The target is a DUF4174 domain-containing protein from Paracoccus.

Target sequence: MTRKTMTTLGAIVAALPAAAGELPVTPLTDALLQDLRWQARPVVILGLPDRVRDQIAAFQAASSALADREVVLLTDGPDAARLRDGSDLQVLLIGKDGGVKMSEAGMVDPDRIIGLIDAMPMRRRETR

Starting antibody Fv, numbered sequentially along each chain: VH: QVQLVESGGGVVQPGGSLRLSCAASGFTFSTAFDHWVRQVPGKGLEWVAIIRYDGSGEYYADSVQGRFTISRDNSKKTLFLRMNSLRAEDTAVYYCAKALTSRQGFLYWGQGTLVTVSS VL: DIQMTQSPSTLSASVGDRVTITCRASQGIINSLAWYQQKPGKAPKLLIYKASTLQSGVPSRFSGSGSGTEFTLTITSLQPEDFATYYCQQYGVGITFGQGTKVEIK

All structures and binding effects described here are computational predictions, not measurements.

## Variant 1: VH E58D

With VH E58D, predicted affinity is essentially unchanged. The CDR-H2 glutamate only grazes target Arg125, and the shorter aspartate keeps both the negative charge and the marginal contact. The starting design remains the current lead.

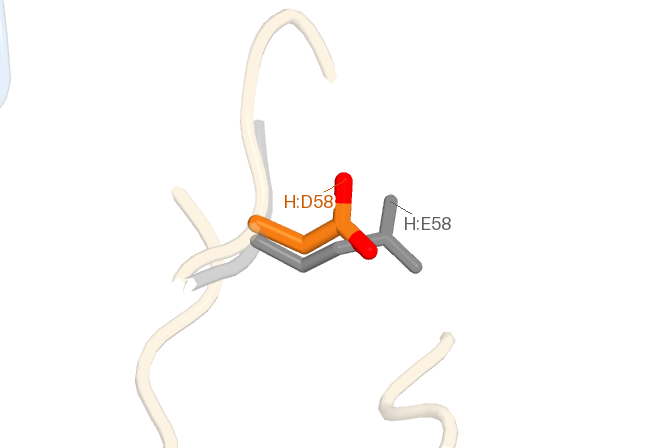
VH E58D, with no target residue near enough to draw; close-ups show old side chains in gray, new ones in orange and target residues in blue. Only one of the repeated predictions is pictured each time, with dashes for its possible hydrogen bonds; a bond that most other predictions lack is treated as absent in the text.

## Variant 2: VH I50R + VL G92Y

This pair comes out far behind in the prediction, with no reliable binding pose. In the current lead, VH Ile50 lies against target Trp38, while VL Gly92 in CDR-L3 skims target Arg37, Asp97 and Gly98. Arginine brings charge into a hydrophobic contact and tyrosine adds bulk close to the target, so either could be responsible.

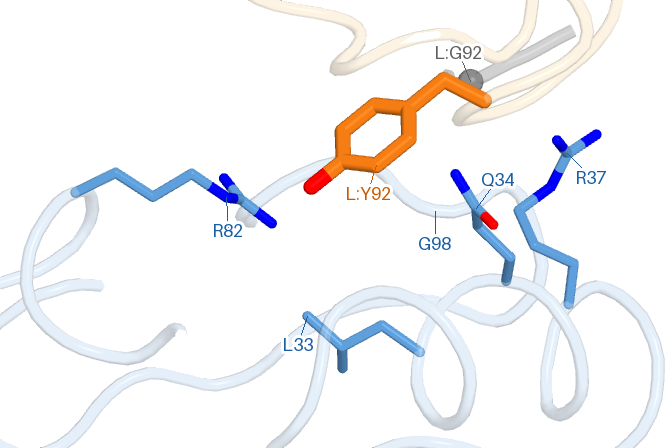
VL G92Y overlaid on the earlier pose, with target Gln34, Arg37, Arg82 and Gly98.

## Variant 3: VH E58D + VH S102N

Predicted affinity rises with VH E58D + VH S102N. In CDR-H3, Ser102 hydrogen-bonds to the backbone of target Gln34. Asn102 rests against Gln34, bonds to it through its own backbone, and also hydrogen-bonds to the backbone of target Asp35 and Arg37. Its amide, both donor and acceptor, suits such exposed peptide groups.

VH Asp58 now forms a salt bridge with target Arg125. Since E58D alone made no difference, Asn102 probably drives the gain, though the two may cooperate. Both mutations enter the current lead.

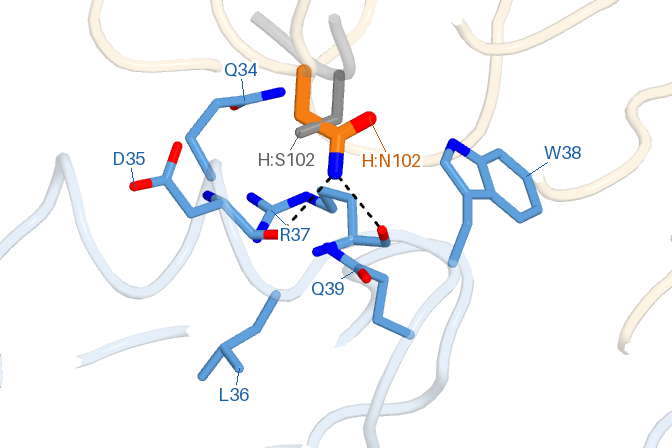
VH S102N beside the target stretch from Gln34 to Gln39.

## Variant 4: VH N102S + VH R103K

Here predicted affinity falls sharply, and the complex cannot be modelled with confidence. The reversion removes the VH Asn102 amide, while lysine replaces the neighbouring arginine that touches target Ala31 and forms a salt bridge with target Asp35.

This sequence differs from variant 1 only by R103K, which implicates the lysine, at least alongside Ser102. Positive charge alone seems insufficient, perhaps because lysine lacks arginine's broad guanidinium group.

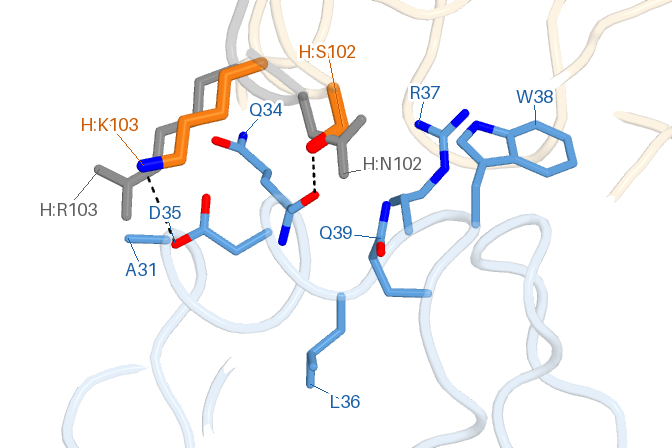
VH N102S + VH R103K, with target Ala31 and Gln34 through Gln39.

## Variant 5: VH Y53Q

VH Y53Q comes out ahead in the prediction and is carried into the current lead. Neither tyrosine nor glutamine at this CDR-H2 position holds a steady contact with the target, so the contacts do not explain the gain. An indirect effect on the loop is possible.

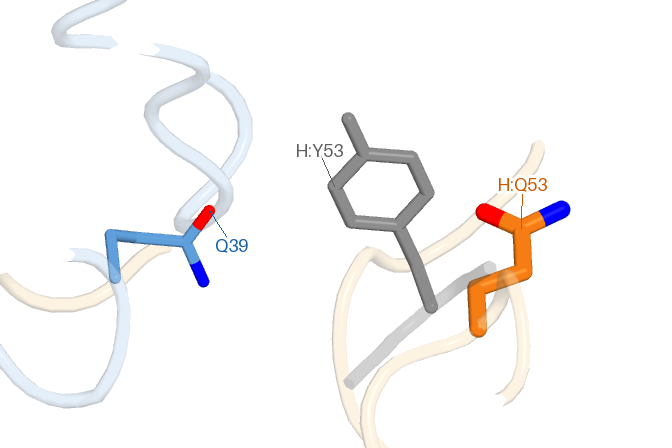
VH Y53Q near target Gln39.

## Variant 6: VH R103Y

Predicted affinity falls with VH R103Y. The neutral tyrosine only brushes target Asp35, giving up the arginine's salt bridge and its contact with target Ala31. VH Arg52 gains a hydrogen bond to the backbone of target Trp38, but this apparently does not compensate. Arg103 stays.

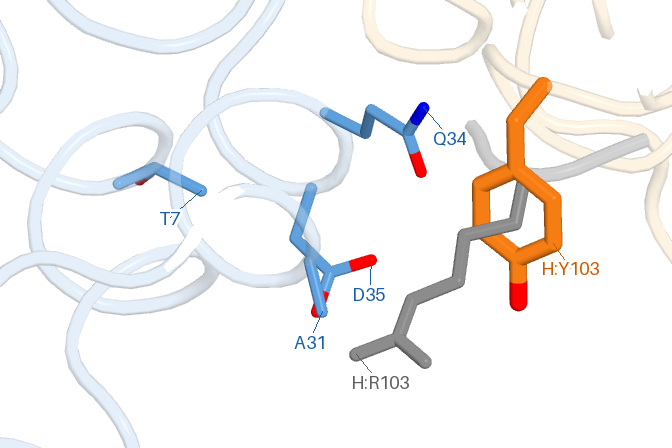
VH R103Y with target Thr7, Ala31, Gln34 and Asp35.

## Variant 7: VL G92N

The prediction puts VL G92N behind the current lead. The backbone of VL Gly92 by now hydrogen-bonds to target Arg37, and Asn92 keeps that bond, so the contacts offer no clear cause. The added side chain makes no new interaction and may restrict a loop that benefits from glycine's flexibility.

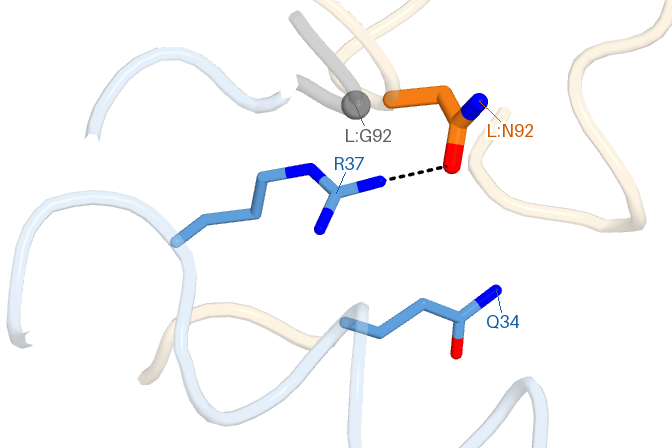
VL G92N with target Gln34 and Arg37.

## Variant 8: VH F29L + VH N102K

Together these mutations lower predicted affinity steeply and leave the pose uncertain. VH Phe29 in CDR-H1 has no lasting target contact, whereas VH Asn102 bonds to the backbone of target Asp35 and Arg37. A long, charged lysine is unlikely to reproduce that amide's geometry. However, F29L could also disturb the antibody's own packing, and the effects are not separated.

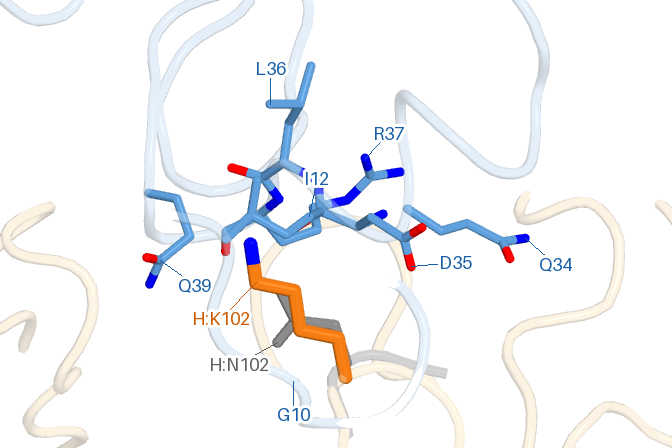
VH N102K superimposed on the earlier pose, near target Gln34, Asp35, Arg37 and Gln39.

## Variant 9: VH L100N

VH L100N comes out far behind in the prediction. Neither residue steadily touches the target, yet further along CDR-H3, Asn102 loses its bonds to the backbone of target Asp35 and Arg37, and Arg103 loses contact with target Ala31. Leu100 probably supports the loop shape that presents these neighbours, a job the polar asparagine appears to do poorly.

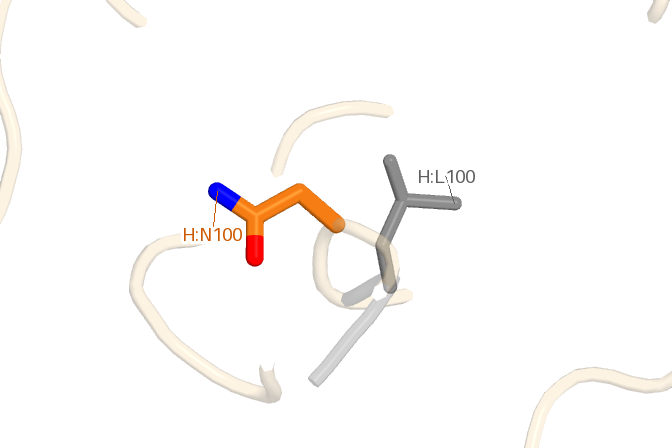
VH L100N, with no target residue within drawing range.

## Variant 10: VL I30T

A large drop in predicted affinity follows VL I30T, and no dependable pose emerges. Ile30 in CDR-L1 sits against target Asp30 and Arg82. Although both are charged, their side chains also offer nonpolar carbon surface, which the smaller, more polar threonine may cover less well.

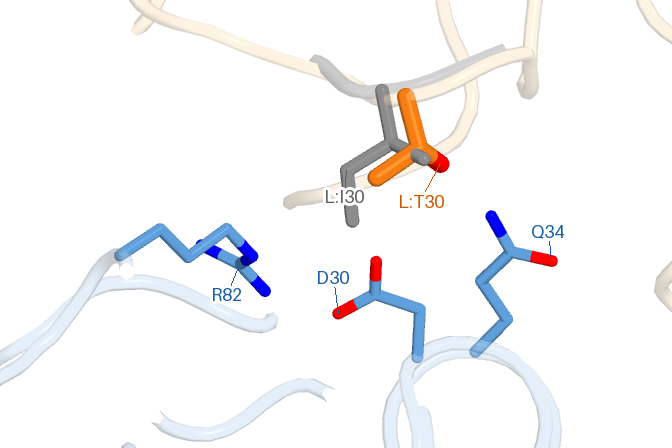
VL I30T placed on the earlier pose, with target Asp30, Gln34 and Arg82.

## Variant 11: VH L100M + VL G94L

This combination lands far behind in the prediction, with its binding mode unresolved. VL Gly94 in CDR-L3 makes a backbone-to-backbone hydrogen bond with target Asp97, a close approach that leucine could obstruct. VH Leu100 has no steady target contact, but methionine might alter its support of CDR-H3. Neither mutation can be singled out.

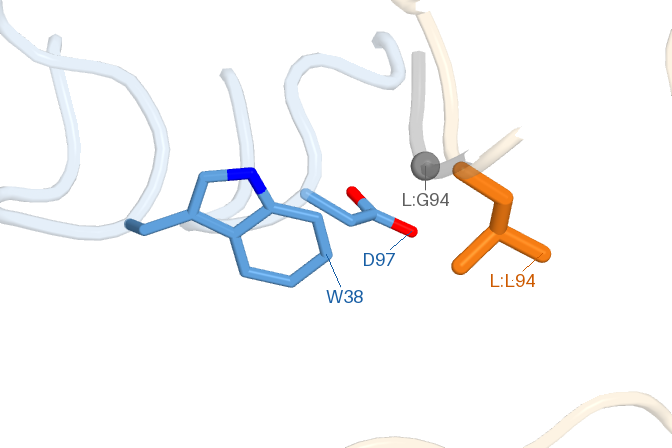
VL G94L with target Trp38 and Asp97.

## Variant 12: VH Y59T

With VH Y59T, predicted affinity falls a long way and the pose becomes unreliable. Tyr59 in CDR-H2 nestles against target Trp38, Lys96 and Met122 and hydrogen-bonds to target Lys96 and Glu126. Threonine retains a hydroxyl but likely lacks the reach for those bonds, and it has no ring to supply the same packing.

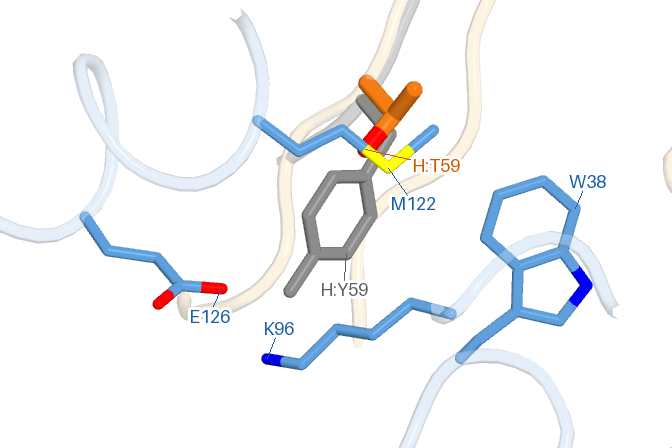
VH Y59T overlaid on the earlier pose, with target Trp38, Lys96, Met122 and Glu126.

## Variant 13: VH I50V

Predicted affinity declines with VH I50V. Valine still touches target Trp38, but VL Ile95 no longer does, suggesting that removing a single carbon loosens the hydrophobic pocket shared by VH and VL. A new hydrogen bond from VH Arg52 to the Trp38 backbone does not appear to offset this, and Ile50 is retained.

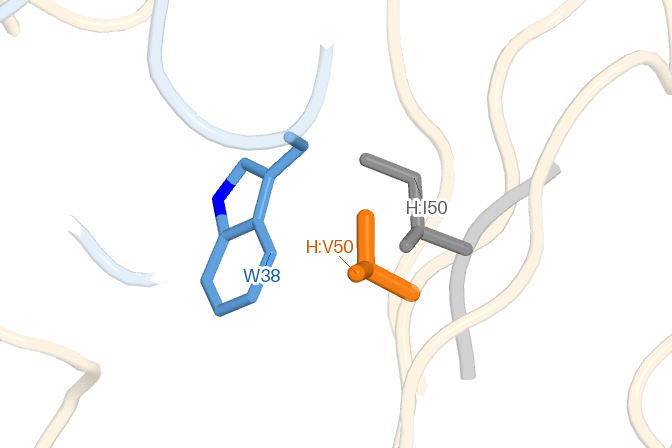
VH I50V beside target Trp38.

## Variant 14: VL G92D

VL G92D falls far behind in the prediction and yields no trustworthy pose. An aspartate might seem a natural partner for target Arg37, but the existing hydrogen bond uses the backbone of VL Gly92. Together with the asparagine and tyrosine variants, this suggests that a side chain fits poorly here, and charge may add a desolvation cost.

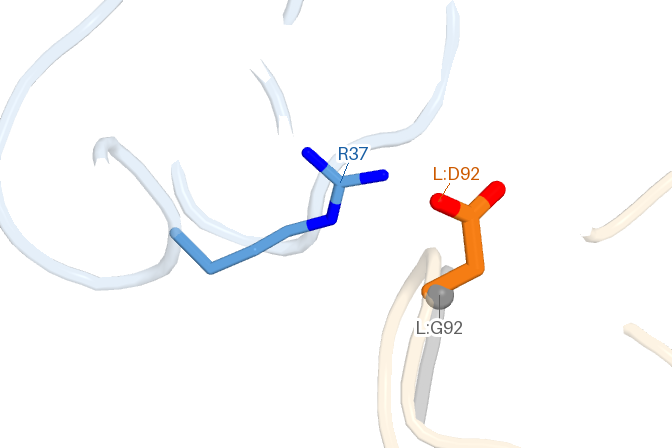
VL G92D laid over the earlier pose, with target Arg37.

## Variant 15: VL S32W

Predicted affinity rises with VL S32W, which joins the current lead. Ser32 in CDR-L1 hydrogen-bonds to target Gln34. Tryptophan also makes a hydrogen bond there and adds a broad ring that lies against the glutamine.

The pose shifts as well. VL Asn31 loses its bond to Gln34, but VL Tyr91 gains one through its backbone, and VH Asn102 regains packing and a backbone bond that had lapsed. Closer enclosure of Gln34 by both chains plausibly explains the improvement.

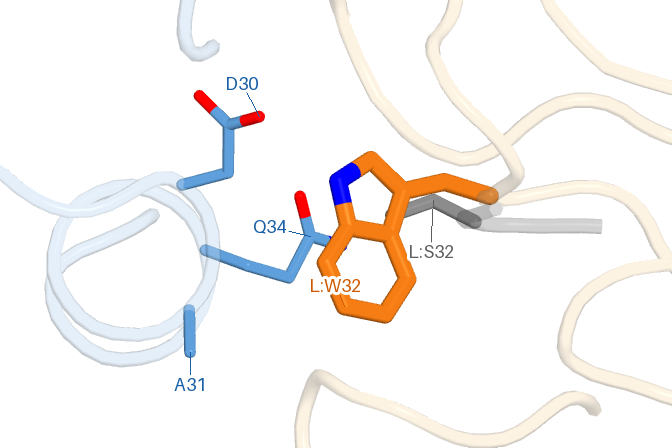
VL S32W with target Asp30, Ala31 and Gln34.

## Variant 16: VH L100Y

The prediction places VH L100Y far behind the current lead. Like leucine, tyrosine makes no steady target contact. VH Phe33 loses its contact with target Gln39, while VH Arg52 gains a bond to the backbone of target Trp38. As with L100N, the effect looks indirect, suggesting that leucine's particular size and shape help position nearby residues.

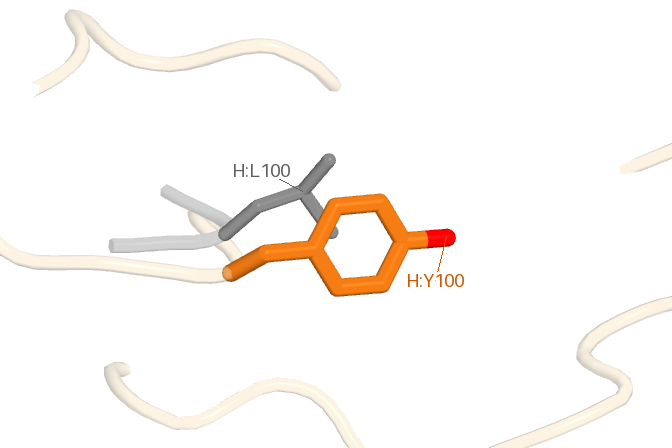
VH L100Y, with no target residue close enough to show.

## Variant 17: VH N102R

Predicted affinity falls heavily with VH N102R, and the pose is no longer well defined. Asn102 fits against target Gln34 and hydrogen-bonds to the backbone of target Gln34, Asp35 and Arg37. Arginine is a good donor but is probably too long for this site, and it brings positive charge near Arg37. The lysine in variant 8 is consistent with that reading.

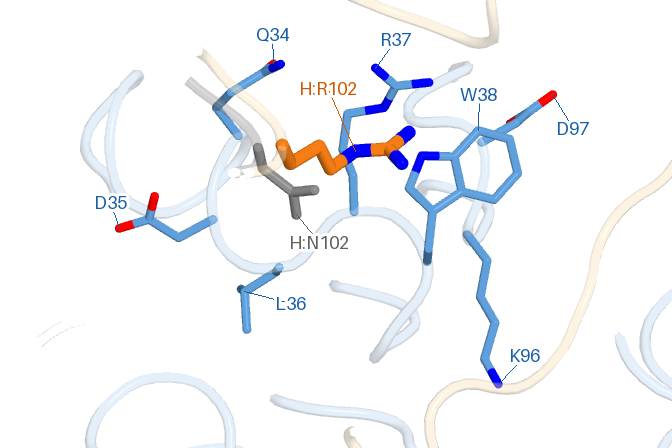
VH N102R superimposed on the earlier pose, with target Gln34 through Trp38, Lys96 and Asp97.

## Best design

Variant 15 is the best overall, far ahead of the start in the prediction and with a confidently modelled interface. It carries VH Y53Q + VH E58D + VH S102N + VL S32W.

Final sequence: VH: QVQLVESGGGVVQPGGSLRLSCAASGFTFSTAFDHWVRQVPGKGLEWVAIIRQDGSGDYYADSVQGRFTISRDNSKKTLFLRMNSLRAEDTAVYYCAKALTNRQGFLYWGQGTLVTVSS VL: DIQMTQSPSTLSASVGDRVTITCRASQGIINWLAWYQQKPGKAPKLLIYKASTLQSGVPSRFSGSGSGTEFTLTITSLQPEDFATYYCQQYGVGITFGQGTKVEIK

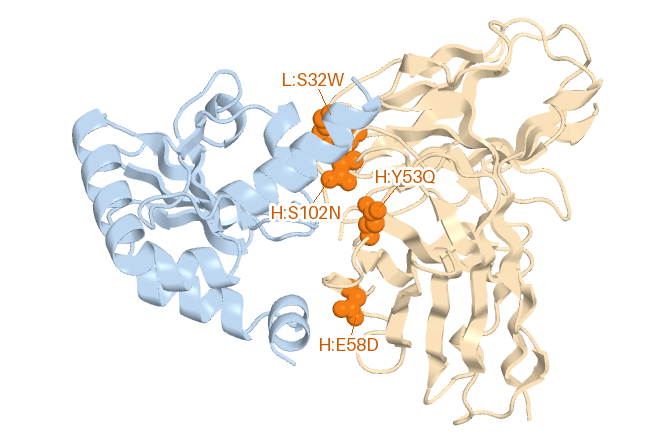
The final complex, with the target in pale blue, the binder in pale orange and side chains that differ from the start as orange spheres.

## What this target wants

The predictions favor a snug hydrophobic pocket for target Trp38, built from VH Phe33, Trp47, Ile50 and Tyr59 and VL Ile95. VH Tyr59 also supplies hydrogen bonds to target Lys96 and Glu126, while VL Ile30 offers nonpolar packing against target Asp30 and Arg82.

Along target Gln34 to Arg37, they favor a compact amide at VH 102, arginine at VH 103 to pair with Asp35, and tryptophan at VL 32 to cover and hydrogen-bond Gln34. CDR-L3 binds target Arg37 and Asp97 through its backbone, with glycine preferred at VL 92 and, less certainly, at VL 94. VH Asp58 lies by target Arg125 but shows no benefit alone. Away from direct contact, the predictions favor leucine at VH 100 and glutamine over tyrosine at VH 53.

The changes they disfavor are shrinking VH Ile50, VH Tyr59 or VL Ile30, placing long cationic residues at VH 102, replacing VH Arg103 or Leu100, and adding side chains to the CDR-L3 glycines.